Our target is baculoviral IAP repeat-containing protein 5.1, from teleost fish.

Target sequence: MLKKLLLFLEAMASLNESSARFYSYNKMYSYDTRLQSFADWPFREECQCTPEMMATAGFVHCPSVNEPDVACCFFCLRELEGWEPEDNPWFEHIKRSPNCGFLAMKKDFCELTVAEFYHLEQERLCIYSRKTIHLKIANFRDEVEKTVHYMRTLFD

We begin with a helical minibinder of 65 residues: DKEELRRLAEEALELIKKSEDGPDYMEAYKLILEYQRKAKTPEERKFAYEMYRQLIRAIRERRKQ

Predicted starting complex, target first:
Amino acid sequence: MLKKLLLFLEAMASLNESSARFYSYNKMYSYDTRLQSFADWPFREECQCTPEMMATAGFVHCPSVNEPDVACCFFCLRELEGWEPEDNPWFEHIKRSPNCGFLAMKKDFCELTVAEFYHLEQERLCIYSRKTIHLKIANFRDEVEKTVHYMRTLFD
Amino acid sequence: DKEELRRLAEEALELIKKSEDGPDYMEAYKLILEYQRKAKTPEERKFAYEMYRQLIRAIRERRKQ
């Protein structure tokens, strides 16, 4: 069963470049891996949202040029920004994504049965696939809008 | 040491002001991180958080335009 799941996931990756994020975040079930992502996180002392608390809550640090404090849950893909020292990462995660499967886990990752892990990975795949589809639709809509705008300028 | 903290803070705040006209947010962020790594007192650490808040406000103001 696990071998068949792994083969299925590999086939999905080979057919769709957008699945690369799904595979790259598989390692984020590890607390230590999530913690390492916060190497450049500013909230370290005299605060609630430390790297350790962020990682415990399921977050990965996802900085960009104009968004240096974005944190993303590896499971539900909820992105949060505008962090304050007093913020509790676990409570912020529950508030914004109460149905997240990571938050609902009653066990440490290493204690999951194969069946439990399989169901979590099915849920995570659905979440990642839906996000990818929404991004592709949004990009397509943006291109249509640009084309319509350009066509309108031709008919001044 | 305190002179270096002052220089880091001044440069970070200058970049934050310029970032409203241009995109040096990551450089300002790096300077705030360096300041924080060298900060030793609670007051210095609190000041680092205030600089960080100013950076985030500048980023948000630019997005509204």
């Amino acid at each position: 069963m696990l071998k068949k799941l792994l083969l299925f996931l590999e086939a999905m990756a080979s057919l769709n470049e957008s699945s690369a994020r799904f595979y790259s975040y598989n390692k984020m079930y590890s607390y230590d891996t999530r913690l390492q992502s916060f190497a450049d996180w500013p909230f370290r002392e005299e605060c609630q949202c430390t790297p350790e608390m962020m990682a415990t809550a399921g977050f990965v640090h996802c900085p960009s040029v104009n968004e240096p404090d974005v944190a993303c849950c590896f499971f539900c893909l909820r992105e949060l920004e505008g962090w304050e020292p007093e913020d509790n990462p676990w409570f912020e995660h529950i508030k914004r994504s109460p149905n997240c499967g990571f938050l609902a886990m009653k066990k440490d990752f290493c204690e999951l049965t194969v069946a439990e892990f399989y169901h979590l990975e099915q849920e995570r795949l659905c979440i990642y696939s839906r996000k990818t589809i929404h991004l592709k639709i949004a990009n397509f809509r943006d291109e249509v809008e640009k084309t319509v705008h350009y066509m309108r300028t031709l008919f001044d | 040491d305190k002179e270096e903290l002052r220089r880091l803070a001044e440069e970070a705040l200058e970049l934050i002001k310029k970032s409203e006209d241009g995109p040096d947010y990551m450089e300002a962020y790096k300077l705030i991180l360096e300041y924080q790594r060298k900060a030793k007192t609670p007051e210095e650490r609190k000041f680092a958080y205030e600089m960080y808040r100013q950076l985030i406000r500048a980023i948000r103001e630019r997005r509204k335009q």

The site lies in the target's loops, at D40 to C47, V65 to D69 and G82 to P85, where acidic side chains mix with prolines and aromatic rings. All structures and outcomes here are computed, so experiments might tell a different story.

Each step edits the parent, meaning the best binder so far. Our starting design has no reliable placement on the target.

## Step 1: positions 29, 60 and 63

With Y to H at position 29, R to V at 60 and R to E at 63, the binder's predicted hold loosens. Helix 2 gets a smaller ring and helix 3 loses positive charge, which may suit acidic loops poorly.

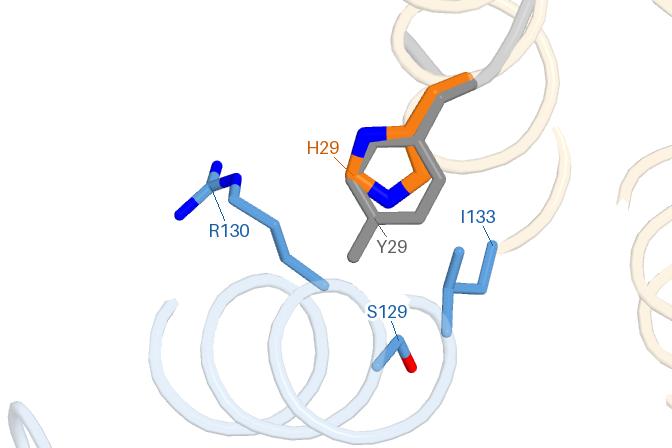
Y to H at 29 near target S129, R130 and I133, old binder overlaid on the new pose, with the old side chain gray, the new orange and target residues blue. These views use one predicted model apiece and draw its polar contacts as dashes; a bond that most other predictions lack is treated as absent in the text.

## Step 2: position 33

L to G at position 33 gives a variant expected to associate less readily than the parent. We have no dependable contacts, but glycine may destabilize helix 2.

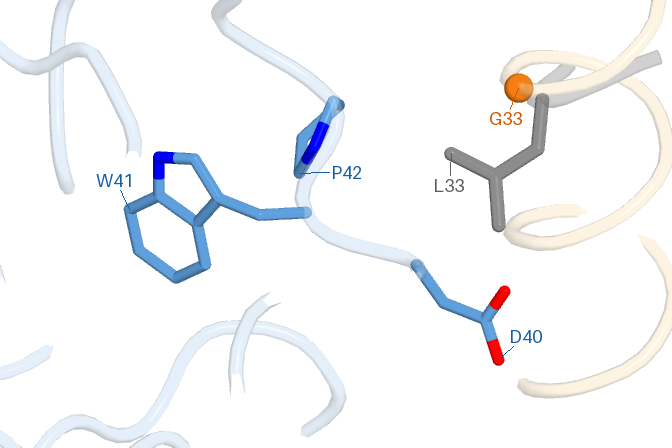
L to G at 33, with target D40, W41 and P42.

## Step 3: positions 24, 26 and 56

The form with D to E at position 24, M to Q at 26 and I to M at 56 is predicted to perform on a par with the parent, which stays. Charge is unchanged, and the placement remains uncertain.

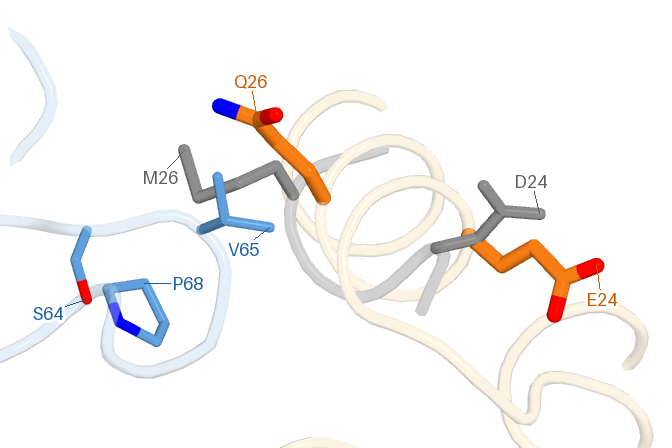
The edits at 24 and 26, with target S64, V65 and P68.

## Step 4: position 36

In the modelled complex, Q to R at position 36 makes binding less favorable. No trustworthy contacts say why, but extra positive charge is apparently not enough by itself.

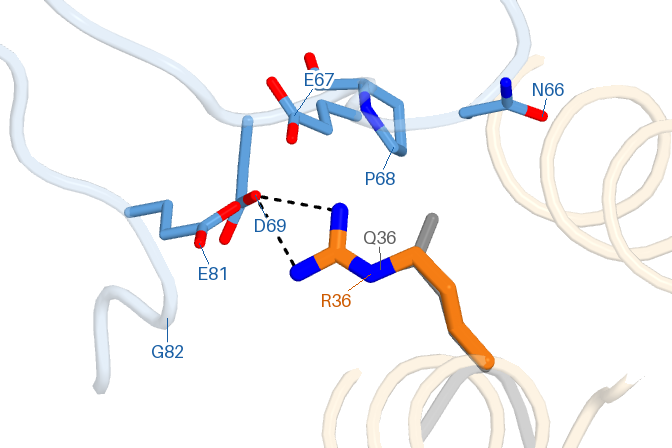
Q to R at 36, old binder overlaid on the new pose, near target N66 to D69.

## Step 5: positions 25, 36 and 49

Y to A at position 25, Q to N at 36 and Y to E at 49 place the design below the parent in the predictions. Two aromatic rings disappear, though we cannot single out any edit.

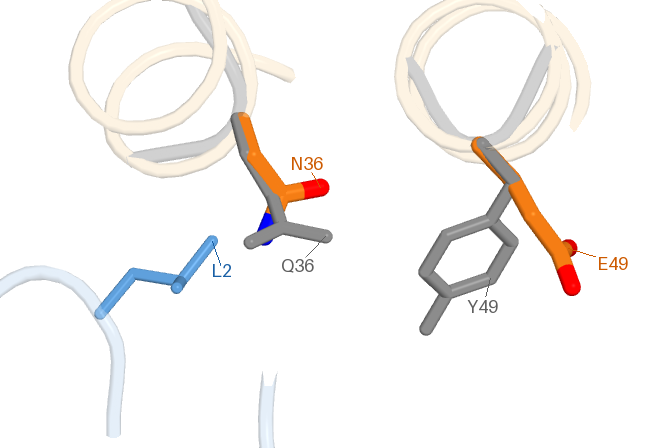
The edits at 36 and 49, old binder overlaid on the new pose, near target L2.

## Step 6: position 36

Relative to the parent, Q to A at position 36 seems to disfavor the computed complex. Alanine and arginine both fall short, so glutamine's medium-length, neutral polar side chain may be useful here.

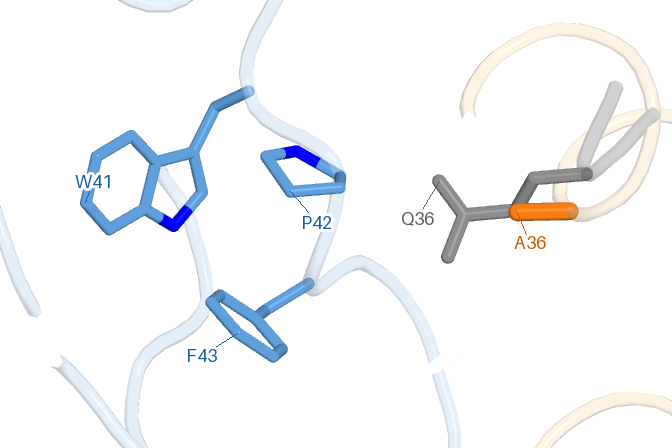
Q to A at 36, with target W41, P42 and F43.

## Step 7: positions 49 and 59

With Y to H at position 49 and I to N at 59, the modelled grip weakens. Both edits reduce nonpolar surface on helix 3, a possible cost that the uncertain structure cannot confirm.

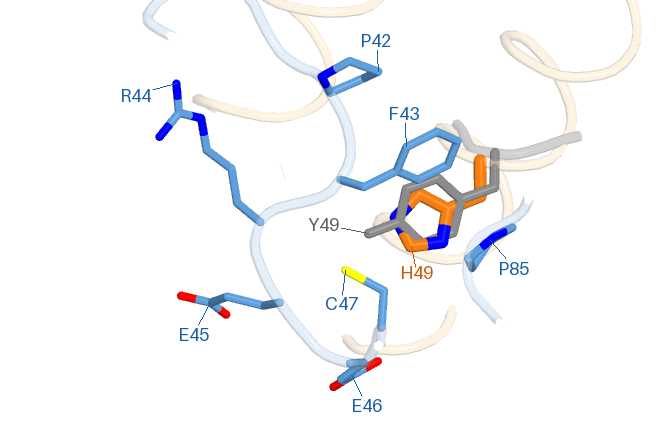
Y to H at 49, with target P42 to C47 and P85.

## Step 8: position 29

Y to V at position 29 is predicted to make association less ready. A small branched side chain replaces the ring and hydroxyl, perhaps costing helix 2 some reach or stability.

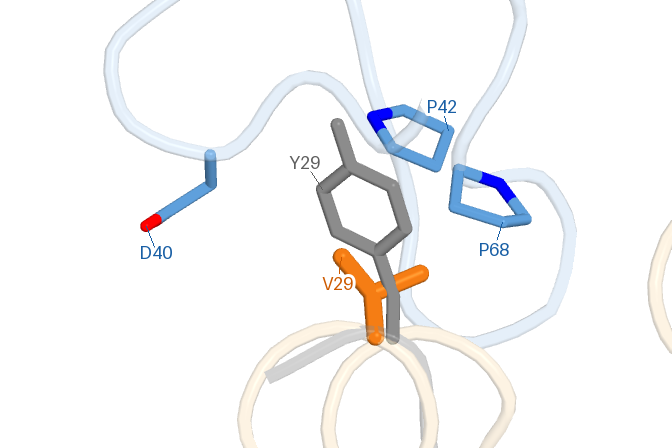
Y to V at 29, old binder overlaid on the new pose, near target D40, P42 and P68.

## Step 9: positions 42, 49 and 60

The form carrying P to K at position 42, Y to I at 49 and R to H at 60 performs worse than the parent in the calculations. All lie in helix 3, but no settled interface explains the drop.

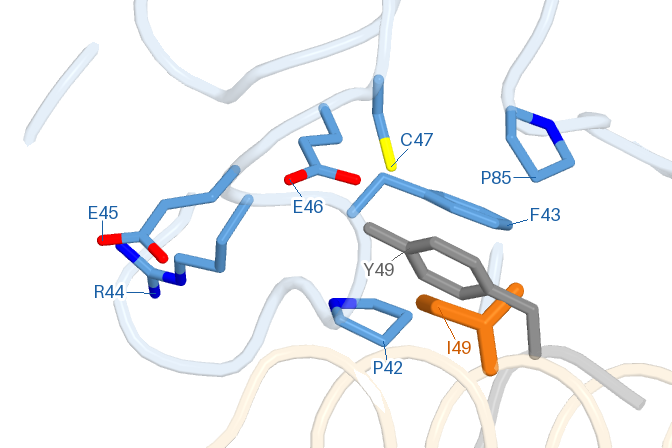
Y to I at 49, with target P42 to C47 and P85.

## Step 10: position 59

With I to L at position 59, modelled binding is less favorable. This merely moves a branch on a helix 3 side chain, and the cause is unclear.

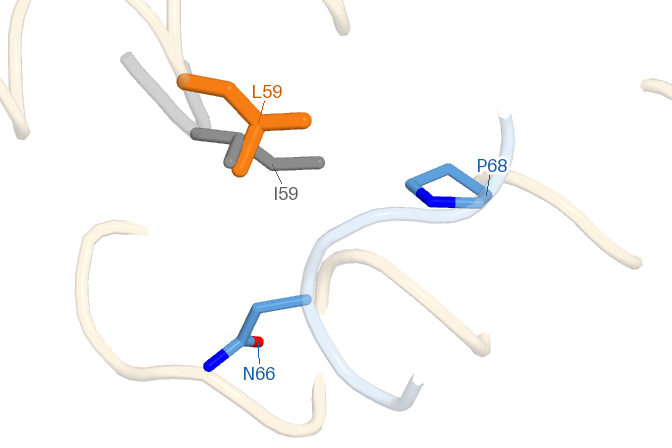
I to L at 59, with target N66 and P68.

## Step 11: position 63

R to V at position 63 puts predicted binding below the parent's. Losing a long, positive side chain near the end of helix 3 may weaken attraction to the acidic loops.

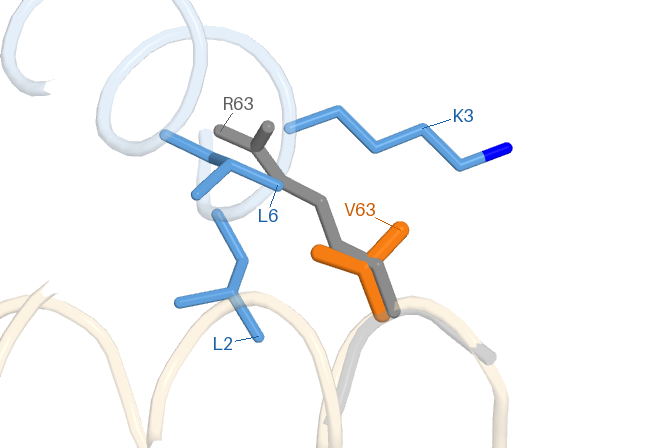
R to V at 63, old binder overlaid on the new pose, near target L2, K3 and L6.

## Step 12: positions 25 and 49

Y to A at position 25 with Y to F at 49 appears, by computation, to disfavor complex formation. Helix 2 loses a ring and helix 3 a hydroxyl, and either could matter. Our parent is still the starting design.

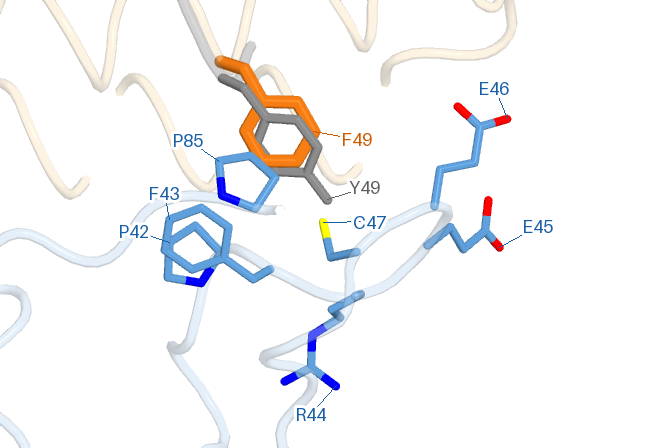
Y to F at 49, with target P42 to C47 and P85.

## Step 13: positions 22 and 56

With G to P at position 22 and I to R at 56, the predicted hold tightens, and both edits are carried forward.

For the first time we have a credible pose. Binder P22, in helix 2, rests against target V65. From helix 3, R56 forms salt bridges with target D69 and E84, lies against G82 and hydrogen bonds to the backbone of W83. Isoleucine cannot make those polar interactions, so arginine plausibly anchors the binder between two loops, although the more rigid proline may contribute too.

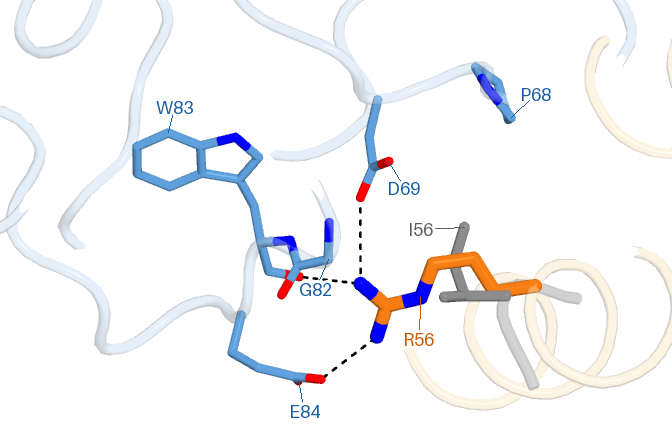
I to R at 56, with target P68, D69 and G82 to E84.

## Step 14: positions 26, 42 and 49

M to Q at position 26, P to S at 42 and Y to N at 49 give a variant expected to associate far more readily. It becomes the parent.

Binder Q26 touches target V65, as methionine did. S42 hydrogen bonds to target E46, where proline only packed. N49 gives up tyrosine's contact with target P85, keeps F43 and the hydrogen bond to the E45 backbone, and adds the E46 backbone.

Elsewhere, binder Q36, K46 and R53 now meet target R44, E46 and F43, respectively, while binder P22 leaves V65 and R45 loses its salt bridge to E46. The smaller residue at 49 may let the loop settle closer, but we cannot separate the three edits.

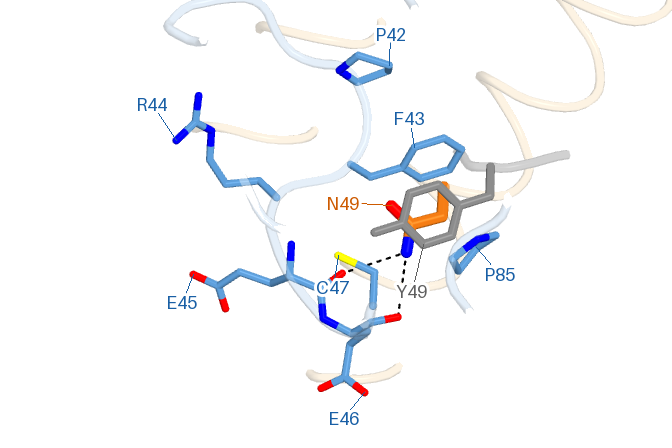
Y to N at 49, with target P42 to C47 and P85.

## Step 15: positions 26, 29 and 49

The form with Q to N at position 26, Y to L at 29 and N to V at 49 is predicted to perform far worse than the parent, and its placement becomes uncertain.

In the parent, binder Y29 lies against target P42 and P68 and hydrogen bonds to the D40 backbone, while N49 bonds to the backbone of target E45 and E46. Leucine and valine side chains cannot make such bonds, a likely cost. The shorter N26 may also struggle to reach target V65.

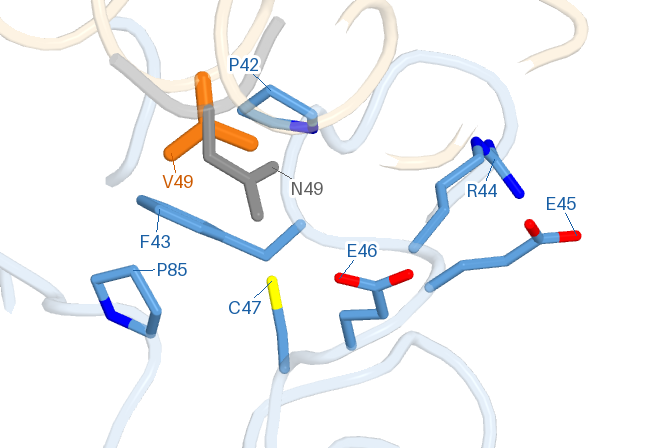
N to V at 49, with target P42 to C47 and P85.

## Step 16: position 45

With R to H at position 45, the modelled binder binds more favorably, and we have a new parent.

Like arginine, this helix 3 histidine sits against target E45 and E46, but the salt bridge to E45 is gone. The contacts alone do not explain the gain. Perhaps a compact ring is easier to accommodate than a long, flexible chain.

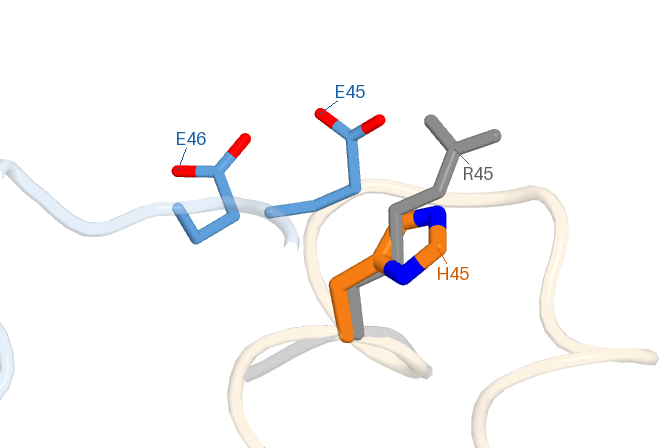
R to H at 45, with target E45 and E46.

## Step 17: position 59

I to R at position 59 comes out about level with the parent in predicted binding, and is not kept.

Arginine retains isoleucine's contact with target N66, adding a hydrogen bond to its backbone and a salt bridge to E67. Binder R53 also reaches target P85, but binder Y52 loses its bond to the D69 backbone. That loss, and the cost of drawing charges out of water, may offset the gains.

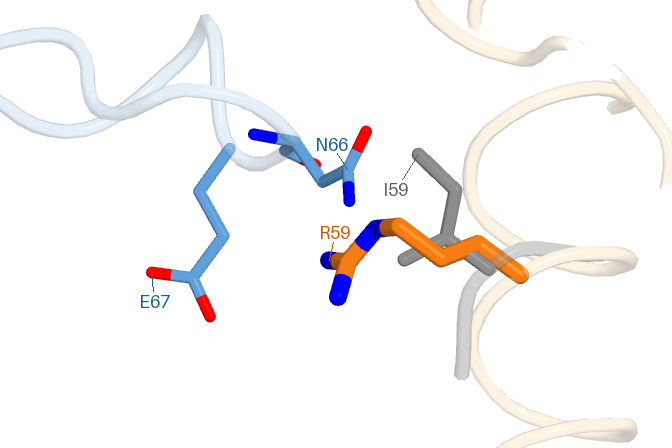
I to R at 59, with target N66 and E67.

## Step 18: positions 49 and 56

Relative to the parent, N to R at position 49 with R to I at 56 is predicted to disfavor complex formation strongly.

The pose is no longer dependable. Isoleucine cannot replace the salt bridges from binder R56 to target D69 and E84, and arginine may fit poorly where N49 met the backbone of target E45 and E46. Either edit, or both, could be responsible.

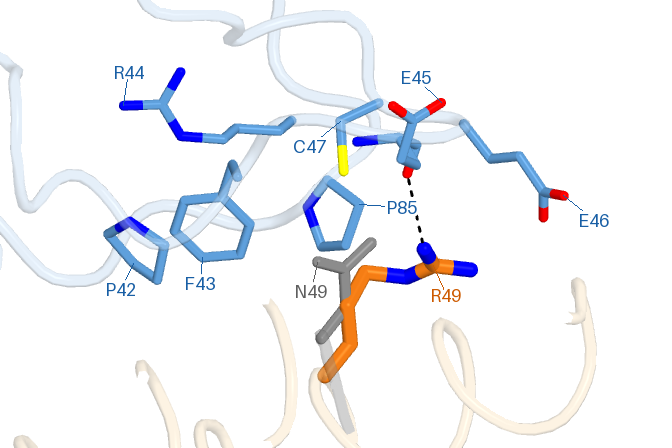
N to R at 49, with target P42 to C47 and P85.

## The resulting design

The best design comes from step 16 and carries P22, Q26, S42, H45, N49 and R56. It has a confidently modelled interface and far better predicted binding than the start.

Final sequence: DKEELRRLAEEALELIKKSEDPPDYQEAYKLILEYQRKAKTSEEHKFANEMYRQLRRAIRERRKQ

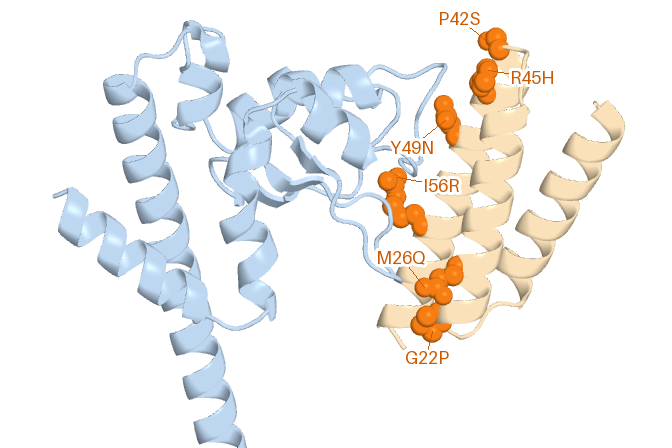
The whole final complex, target pale blue and binder pale orange, with side chains that differ from the start as orange spheres.

So what does this target want? On binder helix 3, the predictions favor a long positive side chain at 56, spanning target D69 and E84, and a small amide at 49 for the backbone of E45 and E46, though neither arrived alone. Serine at 42 and histidine at 45 suit that same glutamate pair. Binder Y52, never edited, lays its ring among target P42, F43, P68 and D69. Binder R53 and R63 pair with target E84 and E67, and I59 rests on N66.

On helix 2, the predictions favor tyrosine at 29 against the target's prolines, leucine at 33 against D40, and glutamine at 36 for hydrogen bonds to target R44 and the P42 backbone. Binder P22 and Q26 both touch target V65 in the final model.

The predictions discourage glycine at 33, and replacing the hydrogen-bonding side chains at 29, 36, 49 or 56 with aliphatic ones. Nor do they reward positive charge everywhere: arginine does worse than glutamine at 36, trails histidine at 45 and only matches isoleucine at 59. These acidic loops appear to want well-placed charge, together with side chains that can bond to their exposed backbone.